Engineer: The target is an ABM domain-containing protein from Cuniculiplasma. The site mixes greasy side chains, charged ones and exposed backbone, so a binder has to bury hydrophobic surface without leaving polar groups stranded.

The target sequence is MIVVENRIRVSKDFRNEFEERFKNRQSNLKKFNGFVRNYILKPTGTDDEYVVMTLWESRKDFDSWTDSADFKESHSMPMPQGSILDRPVLKIHEVIQEI

The starting design, an 83-residue minibinder, is MTKKERKDFVKAYLEEVYMGLLMLADYPKKIRKSFLRFQFKKLDKMGLLDELEEVLEEGEPKDEFEEEYLEVFKEVKEEKAKQ

The two are predicted to dock like this:
């Protein structure tokens, strides 16, 4: 099992617009083989960082999703210029313990 | 649509595509290029490939993402020429 995190700093002026995109997501992750779960993490306190966290049974399952039309369509939704503060960071970790 | 209107549409479309690339910034280059190919093929189906070429030729790429526009456009154009 792997955890994929796309870490995105979002301008405070665009937080509501950013969050609304995930409520109206066009992609259906649940139909993809090896999909486990998706979390959209909102910053608490003074931080600006959101995390799009997706869990997959394997790296191969994640790669199959990133190759899909659904993946490409889900990234076609516009965000205003200036809404993303810094270059997003992608982190991938292997789960070694779950309770 | 006029030629100016078609080019203005392509310019606006590329601004939206750029924001999609930014969301994929730290993904492997092959994933960003696959996304760009998908987008450019949509423009081709709209009959806007000539306008896309003209818009891409109007300036210098400002960063690695706009360089990827040029790379993928060349690949799409070459694939189309073989058909």
């Amino acid at each position: 099992m792997i955890v994929v995190e796309n870490r995105i700093r979002v301008s405070k002026d665009f937080r509501n617009e950013f969050e609304e995109r995930f409520k109206n997501r066009q992609s259906n992750l649940k139909k993809f083989n090896g999909f486990v779960r998706n979390y959209i993490l909102k910053p608490t306190g003074t931080d600006d960082e959101y995390v799009v966290m997706t869990l997959w049974e394997s790296r191969k399952d994640f790669d199959s999703w990133t190759d899909s039309a659904d993946f490409k369509e889900s990234h076609s939704m516009p965000m205003p210029q200036g809404s993303i503060l810094d270059r997003p960071v992608l982190k991938i970790h292997e789960v070694i313990q779950e309770i | 649509m006029t030629k100016k209107e078609r080019k203005d549409f392509v310019k606006a479309y590329l601004e939206e595509v750029y924001m999609g690339l930014l969301m994929l910034a730290d993904y492997p280059k092959k994933i960003r290029k696959s996304f760009l190919r998908f987008q450019f093929k949509k423009l081709d189906k709209m009959g806007l490939l000539d306008e896309l070429e003209e818009v891409l030729e109007e300036g210098e790429p400002k960063d690695e993402f706009e360089e990827e526009y040029l790379e993928v456009f060349k690949e799409v154009k070459e694939e189309k020429a073989k058909q």

Analyst: However plausible they sound, all the structures and binding effects here are computed, not measured. Each mutant of the binder is compared with its parent, the best design so far.

Engineer: Which way does binding move with L22F/D26E?

Analyst: Binder L22, in helix 1, rests on target I84 and P88. D26, in the following loop, touches target V89 and hydrogen-bonds to the L90 backbone. Predicted binding deteriorates. E26 keeps those contacts and F22 adds target D86 and R87, so the contacts don't explain the loss.

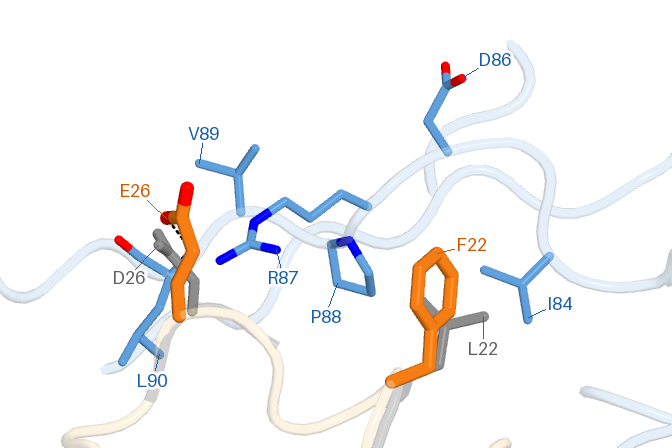
L22F/D26E beside target I84, R87, P88 and L90, with old side chains gray, new ones orange and target residues blue. Throughout, dashed lines are the polar contacts of just the one model drawn; the text goes by what most predictions agree on, which may be fewer bonds.

Engineer: Should L22I/F38R bind worse than the parent?

Analyst: L22 meets target I84 and P88, while F38, in helix 2, lies against target K72 and E73. Yes, it should bind far worse. I22 keeps its partners, but R38 moves to target S76, and binder M23 loses its backbone hydrogen bond to target N6. Repulsion from K72 may contribute, though neither mutation is isolated.

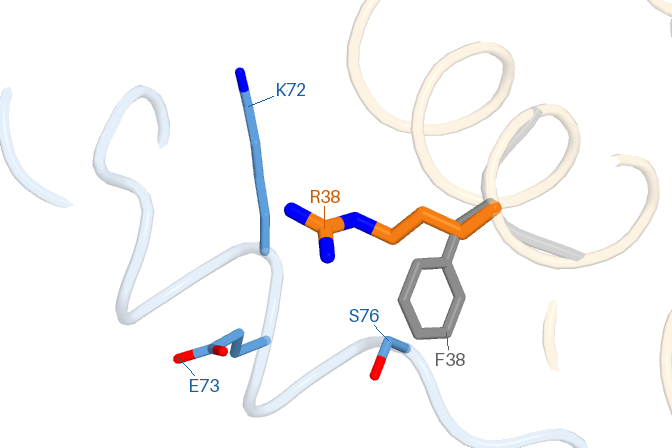
F38R near target K72, E73 and S76, with the parent laid onto the new pose.

Engineer: Evaluate M23N/A25W/F35Y: better, worse or equivalent?

Analyst: M23 touches target I8 and I84 besides bonding to N6, A25 has a backbone hydrogen bond with target R87, and F35 covers target K72 and H75. A far worse binder is predicted. No reliable pose emerges, so the cause is uncertain, although asparagine is a poor chemical match for two isoleucines.

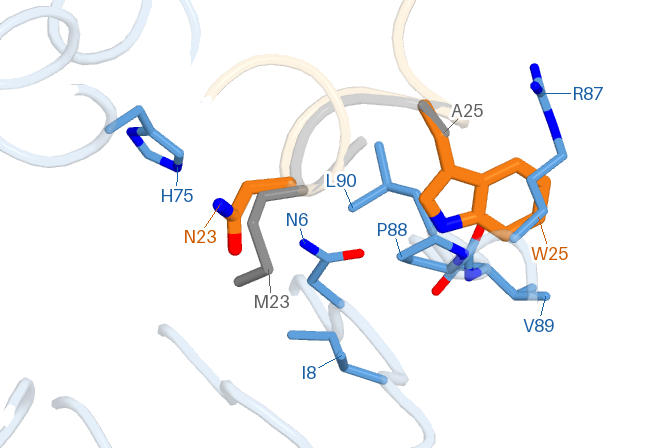
M23N and A25W laid onto the parent's pose, near target N6, I8 and R87.

Engineer: What's the verdict on D26Y/Y27F/I31F?

Analyst: D26 contacts target V89 and L90, Y27 spans target F71 and L90, and I31 also leans on F71. Strongly unfavourable, with much weaker binding expected. The mutant cannot be placed with confidence. Two extra rings might crowd the binder's loop and the start of helix 2.

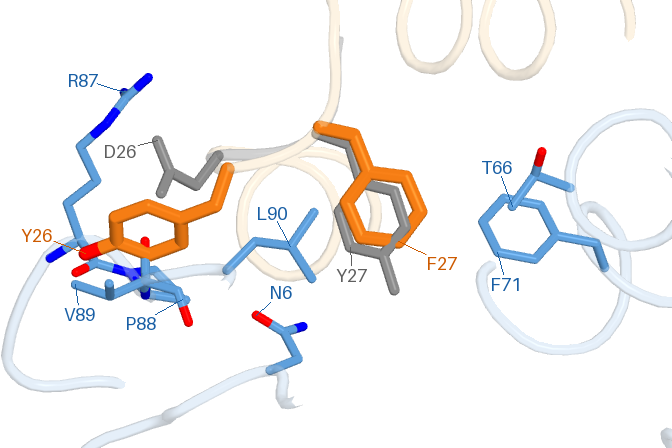
D26Y and Y27F laid onto the parent's pose, near target F71, V89 and L90.

Engineer: In which direction does M23V/Y27V take binding?

Analyst: M23 sits against target I8 and I84, and Y27 against target F71 and L90. Downward, by prediction. The binder shifts, putting V23 on target F62 and F71, while V27 only grazes the area around target D63. The short valines probably cannot reach across the original gaps.

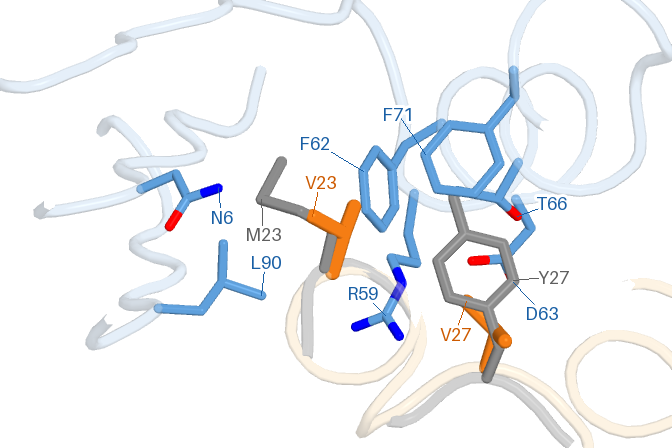
M23V/Y27V near target F62, D63 and F71, with the parent laid onto the new pose.

Engineer: Would A25W/Y27V be weaker than the parent?

Analyst: Both are loop positions, A25 against target R87 and Y27 against target F71 and L90. Yes, it is predicted to be weaker. The binder docks differently, with W25 brushing target R59, L90 and I92, and V27 scarcely reaching target D63. Adding a ring at 25 apparently doesn't make up for removing one at 27.

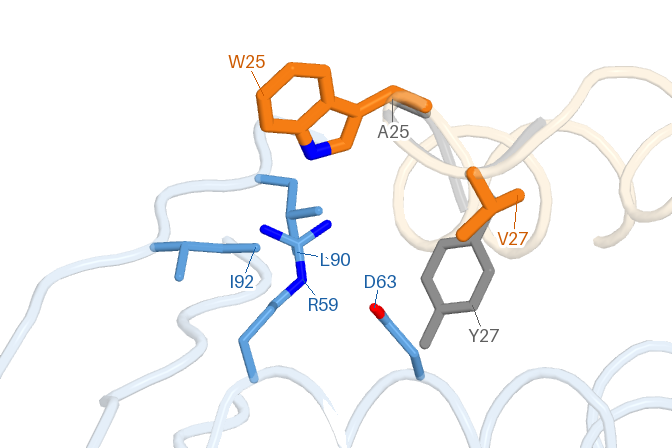
A25W/Y27V near target R59, D63, L90 and I92, with the parent laid onto the new pose.

Engineer: Is E15D/F38L better, worse or equivalent?

Analyst: E15 just skims target Q81, and F38 lies on target K72 and E73. Roughly equivalent, as modelled. D15 settles against Q81 and L38 moves to target S76. A ring at 38 seems unnecessary for matching the parent, which stays in place.

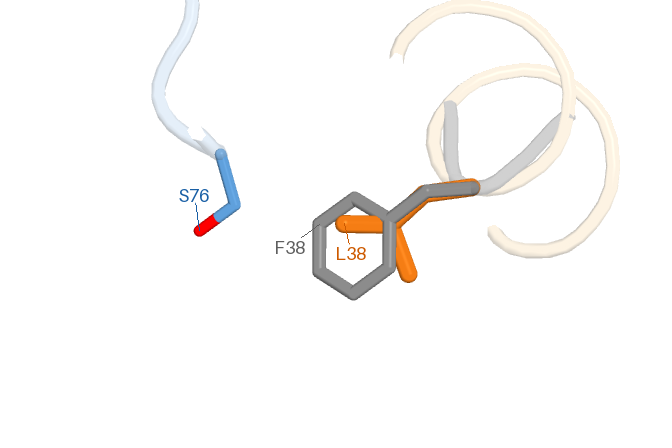
F38L beside target S76, with the parent laid onto the new pose.

Engineer: What's the call on E15S/Y27V?

Analyst: E15 has its glancing contact with target Q81, and Y27 bridges target F71 and L90. Unfavourable, with weaker predicted binding. The pose shifts, S15 has no lasting partner, and V27 hardly meets target R59 and D63. All three mutants with Y27V move and lose ground, which implicates the valine without isolating it.

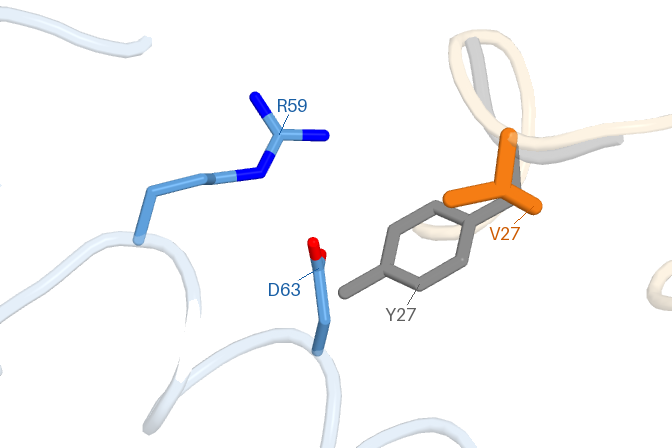
Y27V near target R59 and D63, with the parent laid onto the new pose.

Engineer: How does binding change, if at all, with E16M/F38Y?

Analyst: E16, in helix 1, touches target P78, and F38 touches target K72 and E73. Predicted binding improves. M16 lies along target loop residues S76, M77 and P78, while Y38 keeps the ring's packing and adds a hydrogen bond to E73. Either the greasier chain or the new hydroxyl could be responsible. Both mutations carry forward into the new parent.

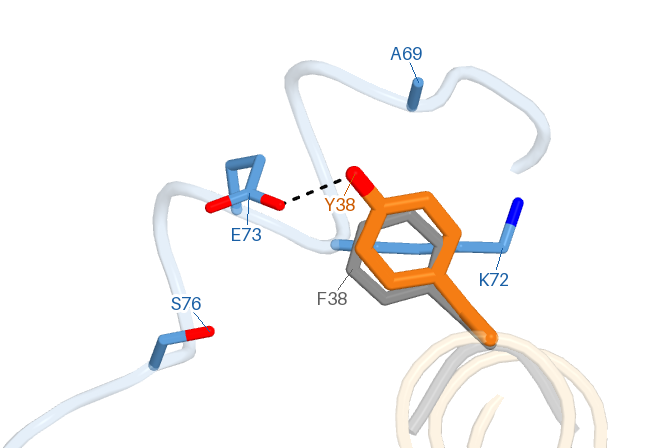
F38Y among target A69, K72, E73 and S76.

Engineer: Should A25S/L36A/Q39N bind worse than this parent?

Analyst: A25 has its backbone bond with target R87, L36 has no stable target contact, and Q39 hydrogen-bonds to target S76. No, it is expected to bind better. S25 touches R87 without that bond, A36 stays clear, and N39 still bonds to S76. Binder L22, I31 and F35 gain contacts with target R87, T66 and S76 respectively, suggesting a snugger seat. All three mutations join the parent.

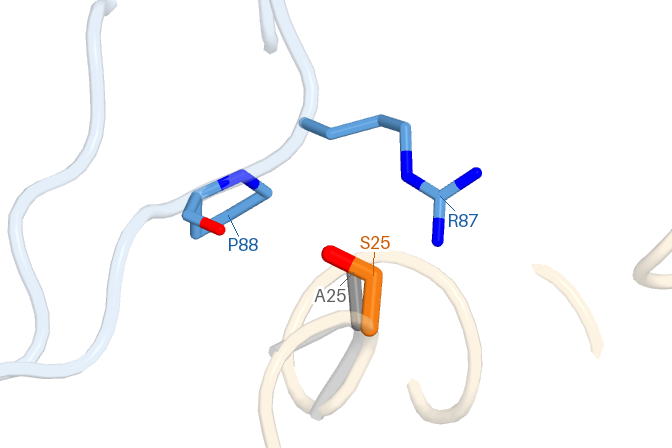
A25S beside target R87 and P88.

Engineer: How does L24M/F35M/N39A rate against it?

Analyst: L24 rests on target F71 and H75, F35 covers target K72, H75 and S76, and N39 bonds to S76. A much worse binder, by prediction. M24 keeps its partners, but M35 loses K72 and A39 loses its hold on the target. Giving up both a flat ring and a hydrogen bond probably loosens helix 2.

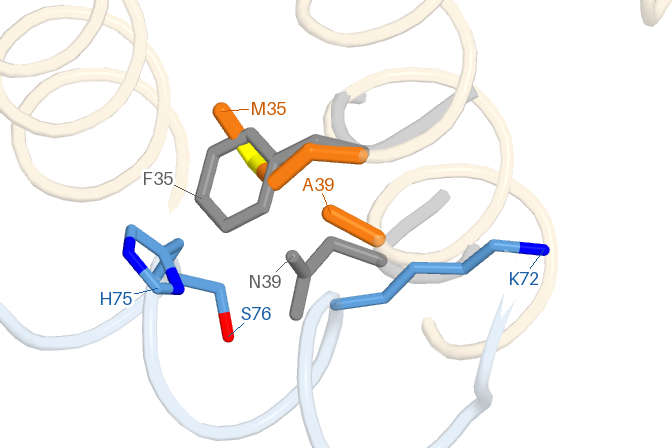
F35M and N39A opposite target K72, H75 and S76.

Engineer: Your verdict on D26K/I31V?

Analyst: D26 contacts target V89 and bonds to the L90 backbone, while I31 touches target T66 and F71. Very unfavourable, with far weaker computed binding. V31 keeps both partners, but K26 only skims the strand, and binder M16, M19 and L22 each lose a contact. Lysine's length or charge may unsettle the fit, though the smaller valine could share the blame.

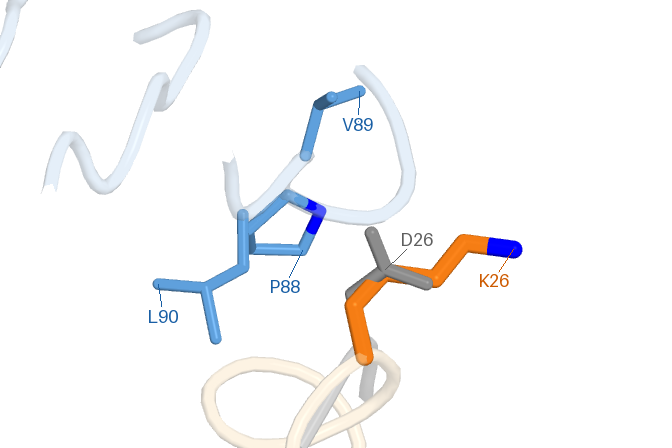
D26K beside target P88, V89 and L90.

Engineer: Does L24I/Y27H/K42A move binding up, down or neither?

Analyst: L24 touches target F71 and H75, Y27 touches target F71 and L90, and K42 forms a salt bridge with target E73. Sharply down, in the prediction. There is no trustworthy pose to inspect. Altering two hydrophobic contacts while removing a charge pair may be too much at once.

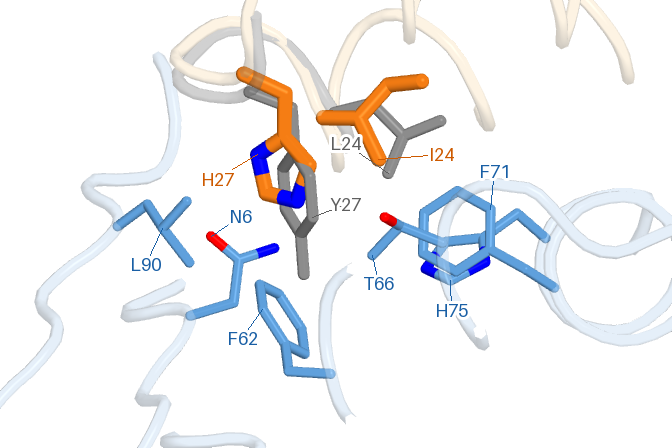
L24I and Y27H laid onto the parent's pose, near target F71, H75 and L90.

Engineer: Is Y27F/E57K likely to bind worse than the parent?

Analyst: Y27 spans target F71 and L90, whereas E57, in helix 3, has no regular target partner. No, predicted binding is about the same. F27 keeps both contacts and K57 stays off the interface, so the ring at 27 appears to matter more than its hydroxyl. The parent is retained.

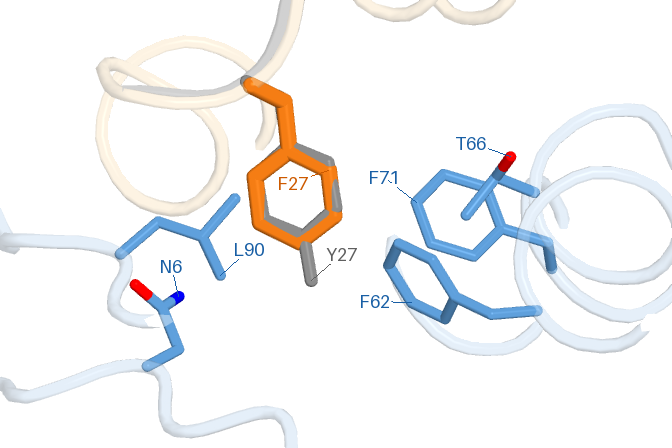
Y27F among target F62, T66, F71 and L90.

Engineer: Assess L22S/K42R: better, worse or equivalent?

Analyst: L22 lies against target I84 and R87, and K42 pairs with target E73. Far worse, as modelled. R42 preserves the salt bridge, but S22 merely grazes target P88, and binder M23 loses its bond to target N6. Lost hydrophobic packing at 22 is the likelier cause.

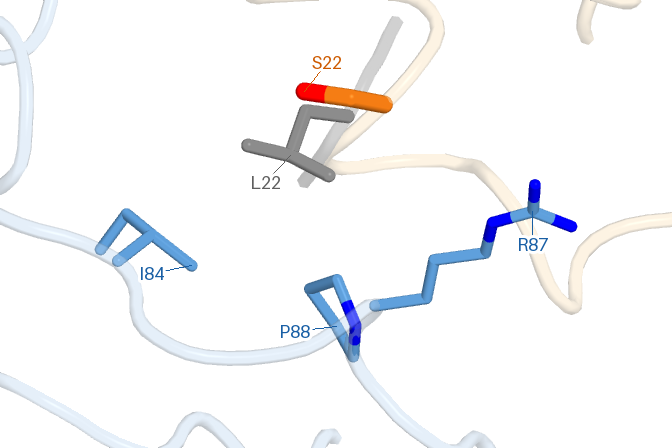
L22S near target I84, R87 and P88.

Engineer: Where do you land on S34H/E64D?

Analyst: S34 hydrogen-bonds to target K72, and E64, in helix 4, forms a salt bridge with target R87. Unfavourable, with a large predicted loss of binding. H34 touches K72 without bonding, and D64 no longer holds R87, presumably because aspartate is one carbon shorter. Either that or the added bulk at 34 could be costly.

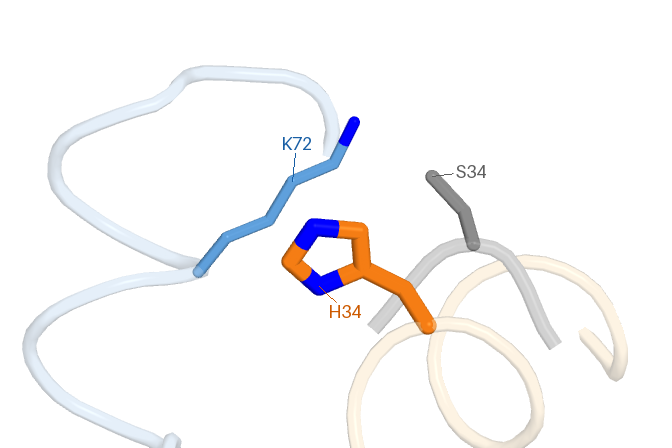
S34H beside target K72.

Engineer: Which direction, if any, for D26G/S34G?

Analyst: D26 bonds to the backbone of target L90, and S34 to target K72. Essentially no change in binding is predicted, and the parent stays. Both glycines make only faint contact, so these two hydrogen bonds seem dispensable. Earlier losses involving these positions may reflect larger side chains or the accompanying mutations.

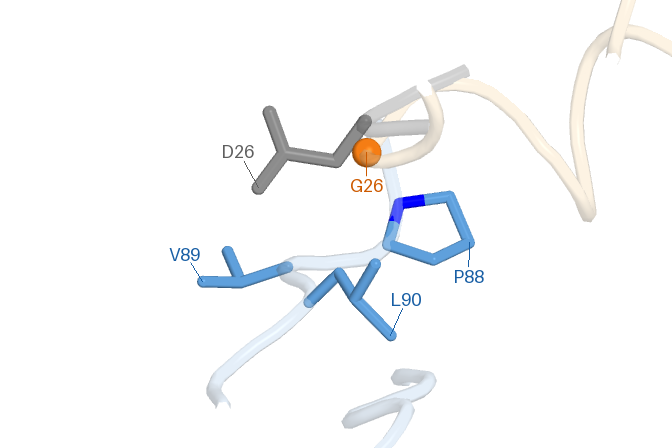
D26G near target P88, V89 and L90.

Engineer: Should we expect weaker binding from M23N/E64F?

Analyst: M23 nestles against target I8 and I84 with its backbone bond to N6, and E64 pairs with target R87. Yes, far weaker in the prediction. The binder shifts, N23 meets R87 and bonds to the backbone of target P88, and F64 finds no steady partner. The new bond probably cannot replace both hydrophobic packing and a salt bridge.

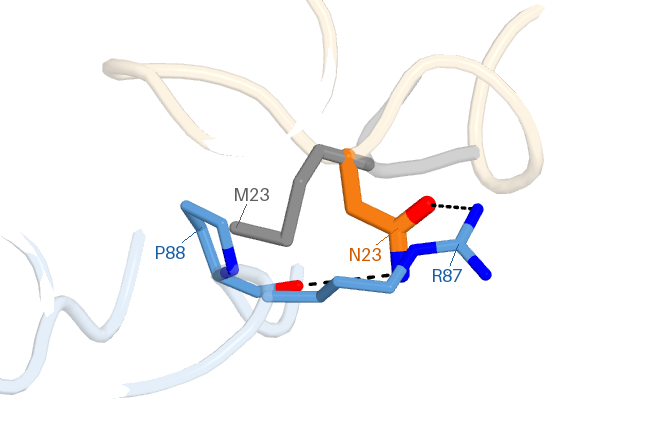
M23N near target R87 and P88, with the parent laid onto the new pose.

Engineer: Would you rate S34F/Y38H better, worse or equivalent?

Analyst: S34 bonds to target K72, while Y38 covers target A69, K72 and E73 and bonds to E73. A far worse binder is expected. F34 presses on K72, and H38 leaves the tyrosine's partners for target S76. Leucine at 38 makes a similar move harmlessly in the starting design, so bulk at 34 may contribute alongside the lost tyrosine.

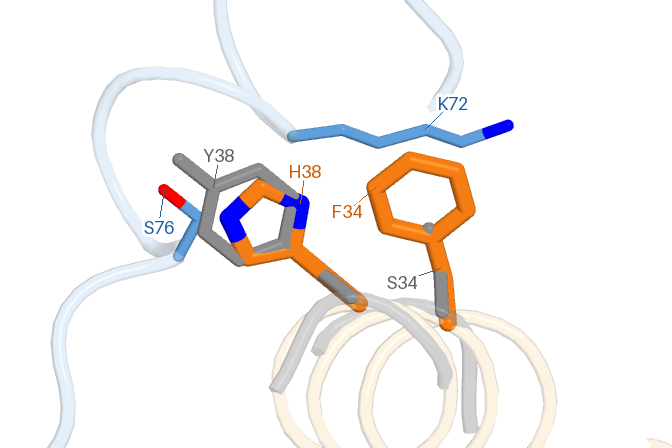
S34F/Y38H near target K72 and S76, with the parent laid onto the new pose.

Engineer: Which design comes out best overall?

Analyst: The one carrying E16M/A25S/L36A/F38Y/Q39N. It is predicted to bind better than the start, and its interface is modelled with confidence.

Its sequence is MTKKERKDFVKAYLEMVYMGLLMLSDYPKKIRKSFARYNFKKLDKMGLLDELEEVLEEGEPKDEFEEEYLEVFKEVKEEKAKQ

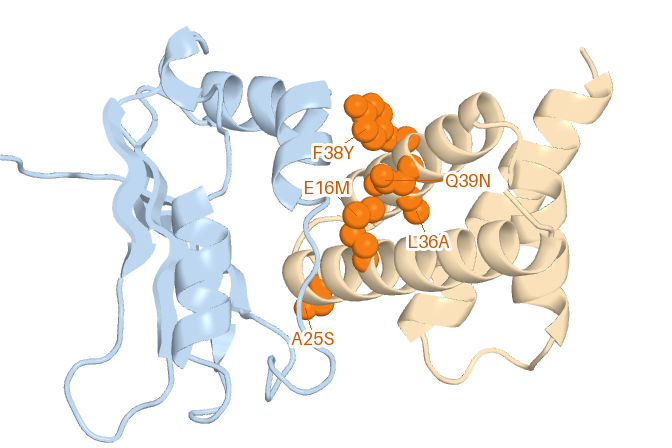
The final complex, with the target pale blue, the binder pale orange and the side chains of E16M/A25S/L36A/F38Y/Q39N as orange spheres.

Engineer: So what does this target want from a binder?

Analyst: Since the mutations come in groups, individual roles are inferred. The predictions favour a hydrophobic centre: binder L22 and M23 on target I84, with M23 also reaching I8, and binder L24 and I31 on target F71. Position 27 suits tyrosine or phenylalanine, bridging target F71 and L90, and methionine at 16 suits the target loop around M77.

Along helix 2, they favour F35 and Y38 against the target helix bearing K72, with an amide at 39 for target S76. Salt bridges from binder K42 to target E73 and from binder E64 to target R87 look worth keeping.

Positions 25, 26 and 34 fare best when small. The predictions argue against short or polar replacements at 22 and 23, valine at 27, and arginine or histidine at 38.